Biochemist: The target is a PilZ domain-containing protein from Geobacteraceae: MYKEKRNFARLALHAKANIHVDDEMVEAEVENLSMKGVFVTSARKMEIEDKVSVTIYHTLTPQILCDLKAKVVRVTDRGMGLQFEKTLLD

The starting nanobody, numbered sequentially rather than by an antibody scheme, is: QVQLQESGGGLVQPGGSLRLSCAASGSISLILASGWYRQAPGKQRELVAAISSFGTTEYADSVKGRFTISRDNAKNTVYLQMNSLKPEDTAVYYCTAYLAGASRPYWGQGTQVTVSS

The two are predicted to dock like this:
């Protein structure tokens, strides 16, 4: 049998993030999640080194998946990468 | 209440292979990330491999190319395929998983892997 990678049910298809810094909030689509961080797609971006609060939630069952502190470590045309203060497995 | 149960450890010769399994049971919600840590006598616990709900994998440099993490969502089970084992891989291997809504990850009790002639 040839190896076939079966992804998780695509959580990204049904996951969003609310990202808070100071009095601002940005809602973004979750594109990728690792134990160390999350990449979100958003037209609005914050600045590298901004410290943020991130709530990731499932839109269809509605439930909070995780609620974490993070730092902006990458900003691109499509969005931004957030590094969790503690990894999910710490 | 969730339990993680490791299996598949044992004694193996250098160059051999083992496959570790970690089955989650209990009130299982969505697993956002799972992984394997190991701790050898006199050493600090270290990450071996992790996999996220998106399929993103991470590996310690010392095991890249030799170990593969995978999972079976239907069985709530994560696997660690360990090939080309070396005496330096001797350790207790712990499974861990972060479930949706939790404040911290769950940990298994550990399984011993011994690589010796």
């Amino acid at each position: 049998m040839y190896k076939e990678k079966r992804n998780f049910a695509r959580l990204a298809l049904h996951a969003k993030a609310n990202i808070h810094v100071d009095d601002e909030m940005v809602e973004a689509e979750v594109e990728n999640l690792s134990m160390k961080g999350v990449f979100v797609t958003s037209a609005r971006k914050m600045e590298i080194e901004d410290k943020v609060s991130v709530t990731i939630y499932h839109t269809l069952t509605p439930q909070i998946l995780c609620d974490l502190k993070a730092k902006v470590v990458r900003v691109t045309d499509r969005g931004m990468g957030l590094q969790f203060e503690k990894t999910l497995l710490d | 209440q969730v339990q993680l149960q490791e299996s598949g450890g044992g004694l193996v010769q250098p160059g051999g292979s083992l496959r570790l399994s970690c089955a989650a049971s209990g009130s299982i919600s969505l697993i956002l990330a799972s992984g394997w840590y190991r701790q050898a006598p006199g050493k600090q616990r270290e990450l071996v491999a992790a996999i996220s709900s998106f399929g993103t994998t991470e590996y310690a440099d010392s095991v890249k190319g030799r170990f593969t993490i995978s999972r079976d969502n239907a069985k709530n089970t994560v696997y660690l395929q360990m090939n080309s084992l070396k005496p330096e891989d001797t350790a207790v291997y712990y499974c861990t998983a972060y479930l949706a809504g939790a404040s911290r990850p769950y940990w298994g009790q550990g399984t011993q892997v011994t690589v010796s002639s």

How does it sit?

Structural biologist: Its CDR2 loop and nearby framework cover the target's Val30 to Lys36 stretch and Phe8. CDR1 and CDR3 meet the target's hydrophobic Leu65, Cys66, Leu88 and Leu89. Every structure and outcome here comes from computation, not from an assay.

Biochemist: The binder's Leu32 rests on target Leu65 and Cys66, and its Ser53 on Phe8. Could Leu32→Asp with Ser53→Lys tighten the hold?

Structural biologist: No, the predicted hold is far looser, with no reliable pose. Burying a charge against hydrophobic residues is probably costly, though either swap could be responsible.

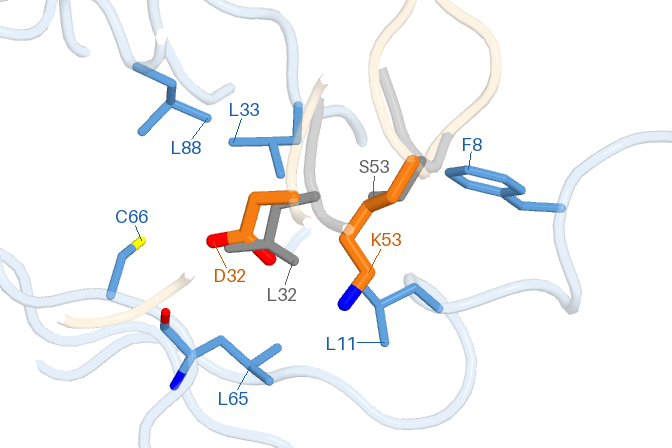
Leu32→Asp and Ser53→Lys on the earlier pose near target Leu65 and Phe8, with old side chains gray, new ones orange and target residues blue. Each close-up shows one of several predicted models, with close polar atoms joined by dashes; a bond that most other predictions lack is treated as absent in the text.

Biochemist: In CDR3, Thr96 touches target Leu89, and Gly101 makes a backbone hydrogen bond with Leu65. Does Thr96→Asp with Gly101→Asp outperform the starting design?

Structural biologist: It underperforms badly in the prediction and finds no clear placement. Both carboxylates would lie near leucines, a likely mismatch.

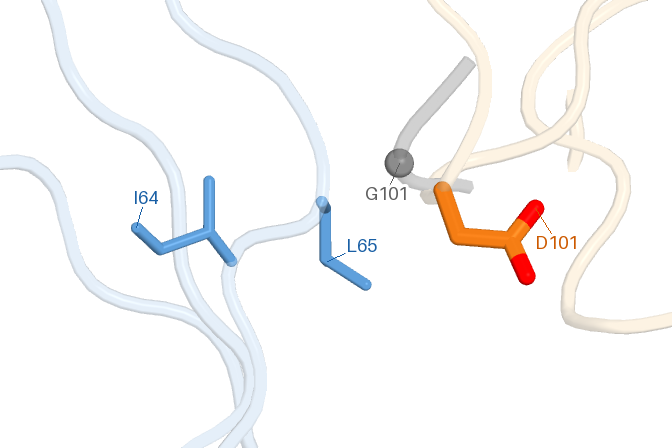
Gly101→Asp on the earlier pose, beside target Ile64 and Leu65.

Biochemist: CDR1's Ala33 contacts target Leu88 and Leu89. Does binding get worse or better with Ala33→Val?

Structural biologist: Better, the model suggests, making this the best design so far. Valine keeps both leucines and also reaches target Met35, so its extra methyl groups probably fill a hydrophobic gap.

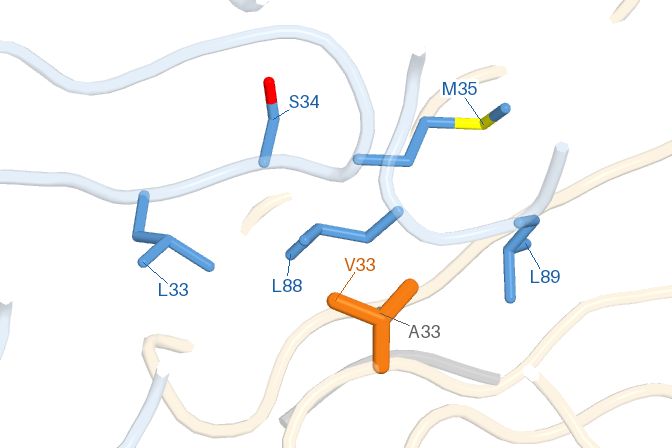
Ala33→Val among target Met35, Leu88 and Leu89.

Biochemist: With Val33 carried forward, CDR2's Glu58 hydrogen-bonds to target Ser34 and touches Met35 and Lys36. Does Glu58→Asp hold on as well?

Structural biologist: About as well, by prediction, so Glu58 stays. The shorter aspartate keeps only Met35, suggesting the other contacts contribute little.

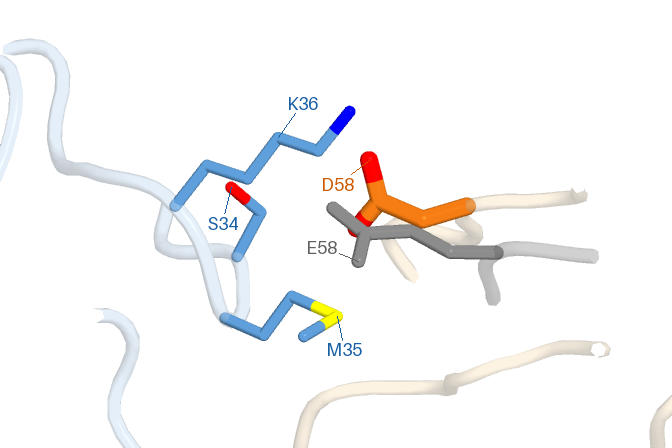
Glu58→Asp beside target Ser34, Met35 and Lys36.

Biochemist: Ser53 now grazes target Phe8 and Leu11, while CDR3's Ala100 lies against Leu65. Is Ser53→Lys with Ala100→Val a better binder?

Structural biologist: No, it is predicted to be much poorer. Lysine only brushes Phe8, and valine adds Gln63, but the pose shifts and Gly101 loses its backbone bond to Leu65. Valine may crowd that pairing, though the lysine could also be at fault.

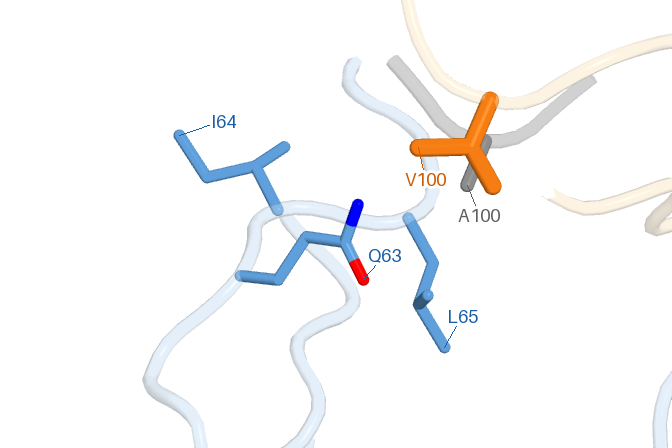
Ala100→Val beside target Gln63, Ile64 and Leu65.

Biochemist: Is Ser53→Asp alone, at that lightly engaged position, favourable?

Structural biologist: It is computed as neutral and is not kept. Aspartate contacts target Leu11 and hydrogen-bonds to its backbone, while the binder's Ser52 loses packing with Leu33. Those changes may cancel.

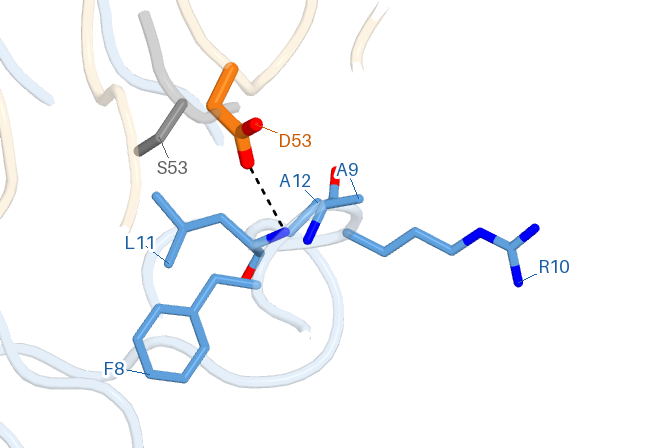
Ser53→Asp near target Phe8 and Leu11.

Biochemist: Back to Thr96, against target Leu89. Could Thr96→Gln tighten the hold?

Structural biologist: No, the modelled hold is far looser, without a dependable pose. A longer polar side chain may not fit beside that leucine.

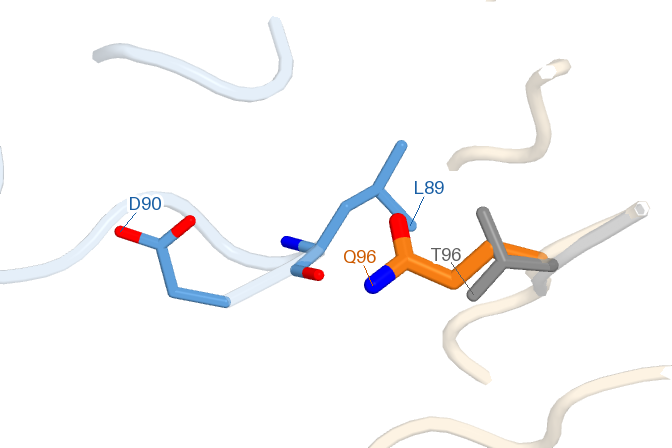
Thr96→Gln on the earlier pose, near target Leu89 and Asp90.

Biochemist: The binder's Leu32 currently touches target Leu33, Leu65 and Cys66. Does Leu32→Ile outperform the best design so far?

Structural biologist: It is predicted to fall far short. Isoleucine retains only Leu65. It is similarly hydrophobic but branches nearer the backbone, so shape seems to matter here.

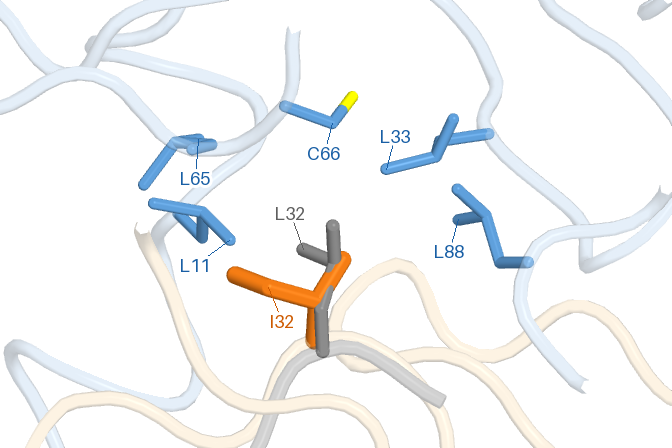
Leu32→Ile among target Leu33, Leu65 and Cys66.

Biochemist: Ser52 hydrogen-bonds to the backbone of target Leu33, and Thr96 meets Leu89. Is binding worse or better with Ser52→Asn and Thr96→Val?

Structural biologist: Much worse, the prediction says, and the placement is uncertain. Asparagine may be too long for serine's bond, or threonine's hydroxyl may matter; this pair cannot tell us which.

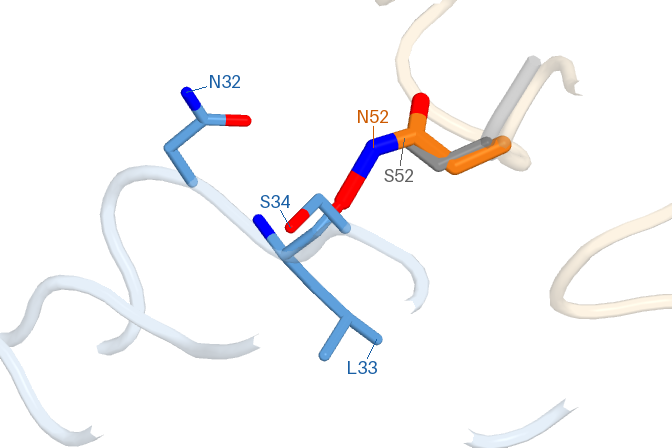
Ser52→Asn beside target Asn32, Leu33 and Ser34.

Biochemist: CDR3's Pro105 sits against target Leu89 and Asp90. Does Pro105→Phe hold on as well?

Structural biologist: Far less well in the model, which settles on no convincing pose. Phenylalanine adds bulk and removes proline's backbone constraint, either of which could unsettle the loop.

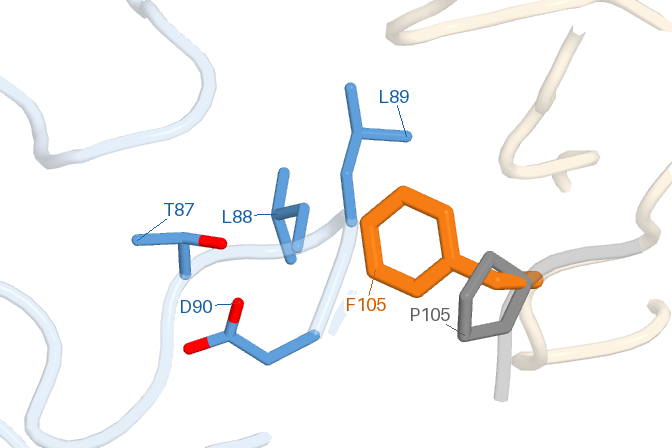
Pro105→Phe on the earlier pose, near target Leu89 and Asp90.

Biochemist: CDR2's Ala50 touches target Met35, and CDR3's Tyr98 covers Cys66 and Leu88. Is Ala50→Pro with Tyr98→Asp a better binder?

Structural biologist: It is a far poorer one by prediction, with no trustworthy pose. Proline could distort the binder's strand, and aspartate could suit the hydrophobic patch badly.

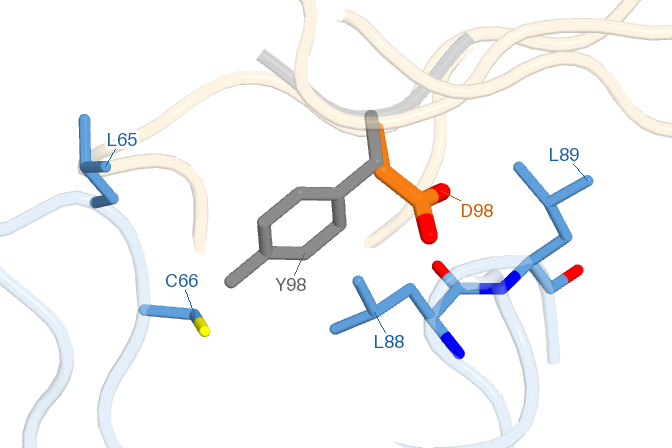
Tyr98→Asp on the earlier pose, near target Cys66 and Leu88.

Biochemist: The binder's Gly35, ending CDR1, only skims target Leu89. Is Gly35→Pro favourable?

Structural biologist: It is computed to be strongly unfavourable, leaving the pose unresolved. Proline may lack room here or disturb the backbone.

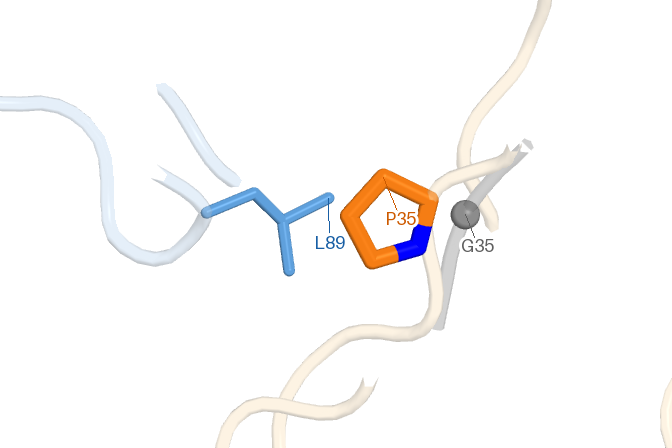
Gly35→Pro on the earlier pose, near target Leu89.

Biochemist: CDR2's Gly55 has no consistent target contact. Could Gly55→Tyr tighten the hold?

Structural biologist: No, the predicted hold stays similar, so glycine remains. The ring reaches target Ala9, but this apparently peripheral contact adds little.

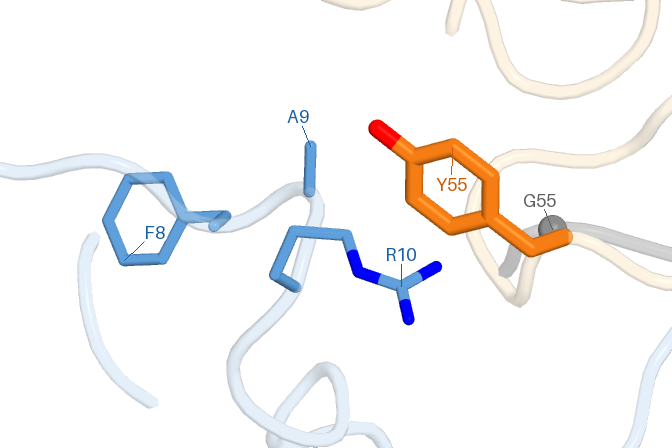
Gly55→Tyr near target Phe8, Ala9 and Arg10.

Biochemist: Tyr98 meets target Cys66 and Leu88, and Pro105 meets Leu89 and Asp90. Does Tyr98→Val with Pro105→Ile outperform the best design so far?

Structural biologist: It underperforms by a wide computed margin. Isoleucine keeps proline's partners, but valine only grazes Leu88 and Leu89, and Thr96 loses Leu89. CDR3 seems to sit less snugly, through either swap or both.

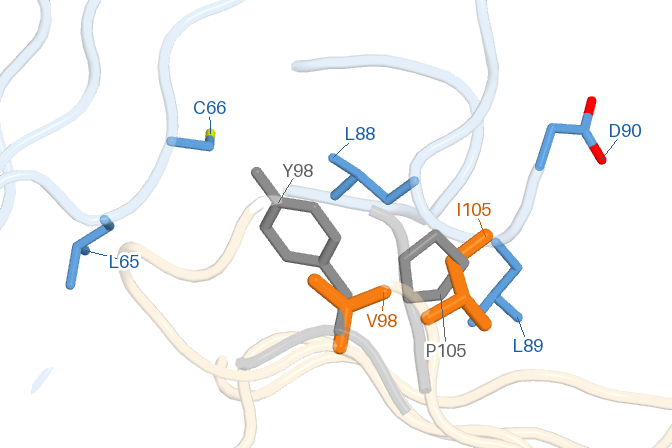
Tyr98→Val and Pro105→Ile near target Cys66, Leu88, Leu89 and Asp90.

Biochemist: CDR1's Leu30 touches target Leu11, and Glu58 spans Ser34 to Lys36. Is binding worse or better with Leu30→Tyr and Glu58→Asp?

Structural biologist: Neither, according to the model, and the pair is not kept. Tyrosine contacts Leu65 instead, while aspartate again keeps only Met35. One hydrophobic contact seems to replace another.

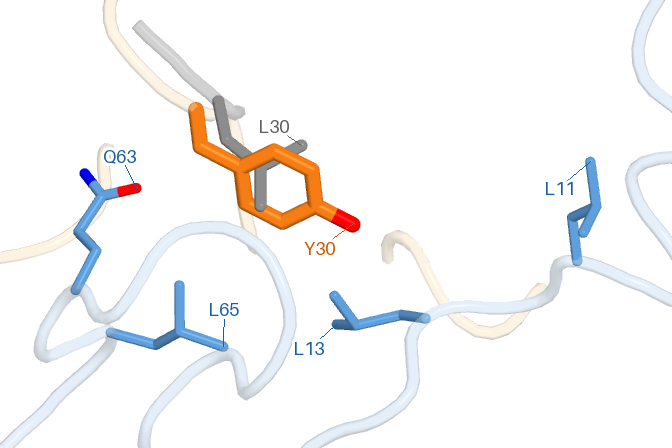
Leu30→Tyr near target Leu11 and Leu65.

Biochemist: In CDR2, Phe54 lies across target Leu11, Ala12, Ala15, Val30, Asn32 and Leu33. Thr56 hydrogen-bonds to Asn32 and touches Ser34. Does Phe54→Tyr with Thr56→Ser hold on as well?

Structural biologist: About as well, by prediction, so neither is adopted. Tyrosine covers much the same surface and hydrogen-bonds to Ala12's backbone, while serine keeps Ser34 but loses the Asn32 bond. Gain and loss may balance.

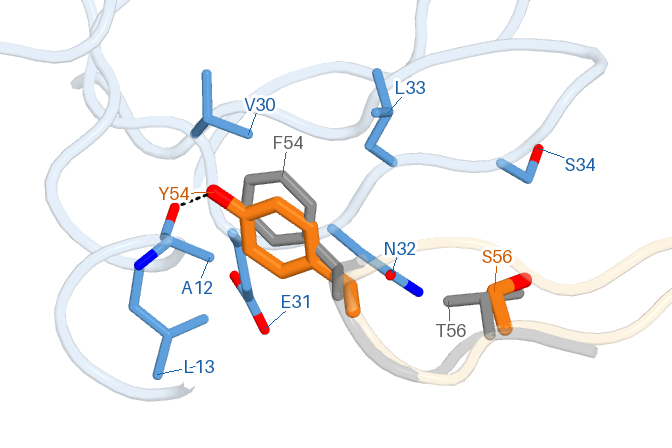
Phe54→Tyr and Thr56→Ser near target Ala12, Asn32 and Ser34.

Biochemist: Returning to Gly35 and its slight contact with target Leu89, is the Gly35→Lys variant a better binder?

Structural biologist: No, it is modelled as far poorer, with no clear pose. Since proline also fares badly, this position may have little room for a side chain.

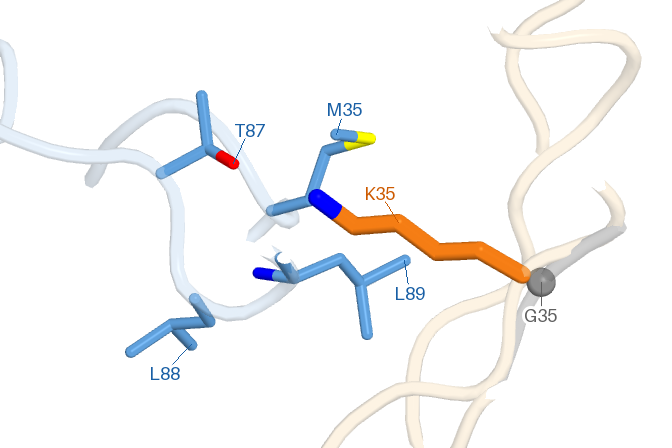
Gly35→Lys on the earlier pose, near target Met35 and Leu89.

Biochemist: Glu58 lies along target Ser34 to Lys36, and Pro105 by Leu89 and Asp90. Is Glu58→Leu with Pro105→Met favourable?

Structural biologist: The prediction is strongly unfavourable, and no reliable pose emerges. Losing proline is a suspect, given the Pro105→Phe result, but removing the acid near Lys36 may also matter.

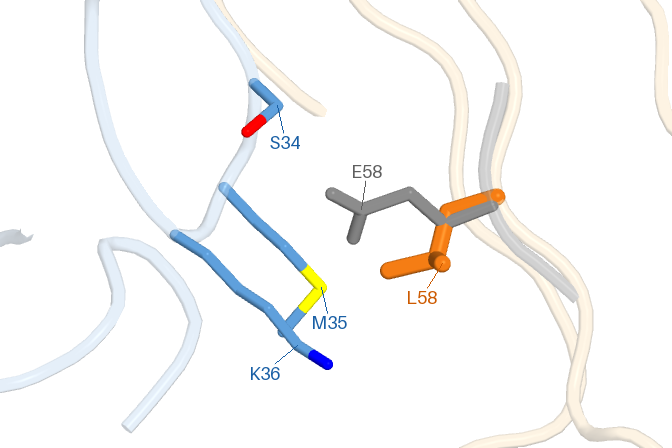
Glu58→Leu on the earlier pose, beside target Ser34, Met35 and Lys36.

Biochemist: CDR3's Ala97 just brushes target Leu89, next to Tyr98 on Cys66 and Leu88. Could Ala97→Gly with Tyr98→Lys tighten the hold?

Structural biologist: Yes, the predicted hold is tighter, and both swaps are kept. Glycine still brushes Leu89, and lysine keeps Leu88 but loses Cys66, so the contacts don't explain the gain. Lysine's hydrocarbon stem can lie along a leucine and glycine may ease the loop, but neither can be credited alone.

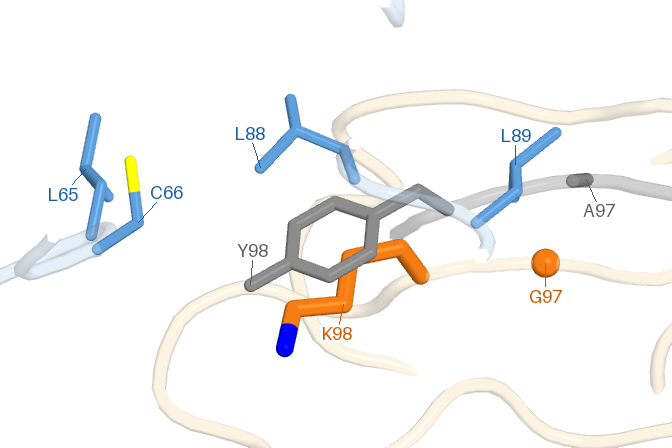
Ala97→Gly and Tyr98→Lys near target Cys66, Leu88 and Leu89.

Biochemist: Which design is best overall?

Structural biologist: The one carrying Ala33→Val, Ala97→Gly and Tyr98→Lys. It is predicted to bind far better than the start, with moderate confidence in the interface. Its sequence is: QVQLQESGGGLVQPGGSLRLSCAASGSISLILVSGWYRQAPGKQRELVAAISSFGTTEYADSVKGRFTISRDNAKNTVYLQMNSLKPEDTAVYYCTGKLAGASRPYWGQGTQVTVSS

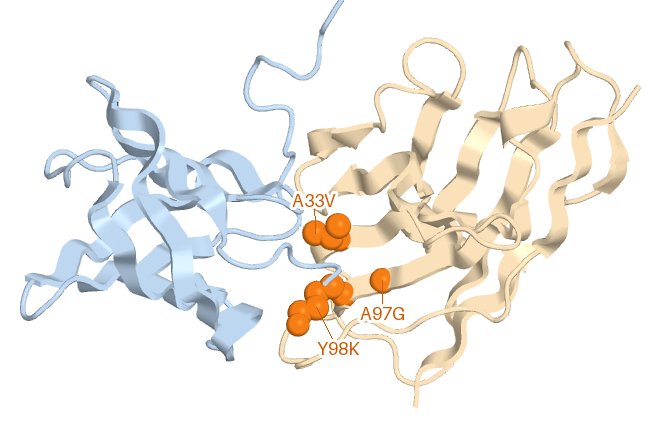
The final complex, with the target pale blue, the binder pale orange and the changed side chains as orange spheres.

Biochemist: What does this target want from a binder?

Structural biologist: The predictions favour closely fitted hydrophobic side chains: valine at binder position 33 against target Met35, Leu88 and Leu89, and leucine at 32 against Leu65 and Cys66. Around Leu89 they favour keeping the binder's compact Gly35, Thr96 and Pro105, with Gly97 and Lys98 as a pair.

The best design also retains an aromatic ring at 54, over the target's Val30 to Leu33 strand, and hydrogen bonds from Ser52 and Gly101 to the target backbone. Binder positions 30, 53, 55 and 58 tolerate some swaps, without predicted gain.

Avoid isoleucine at 32, added bulk at 35 or 96, and replacing Pro105. Aspartates facing the target's leucines and lysine at 53 also look risky, though they appear only in paired swaps.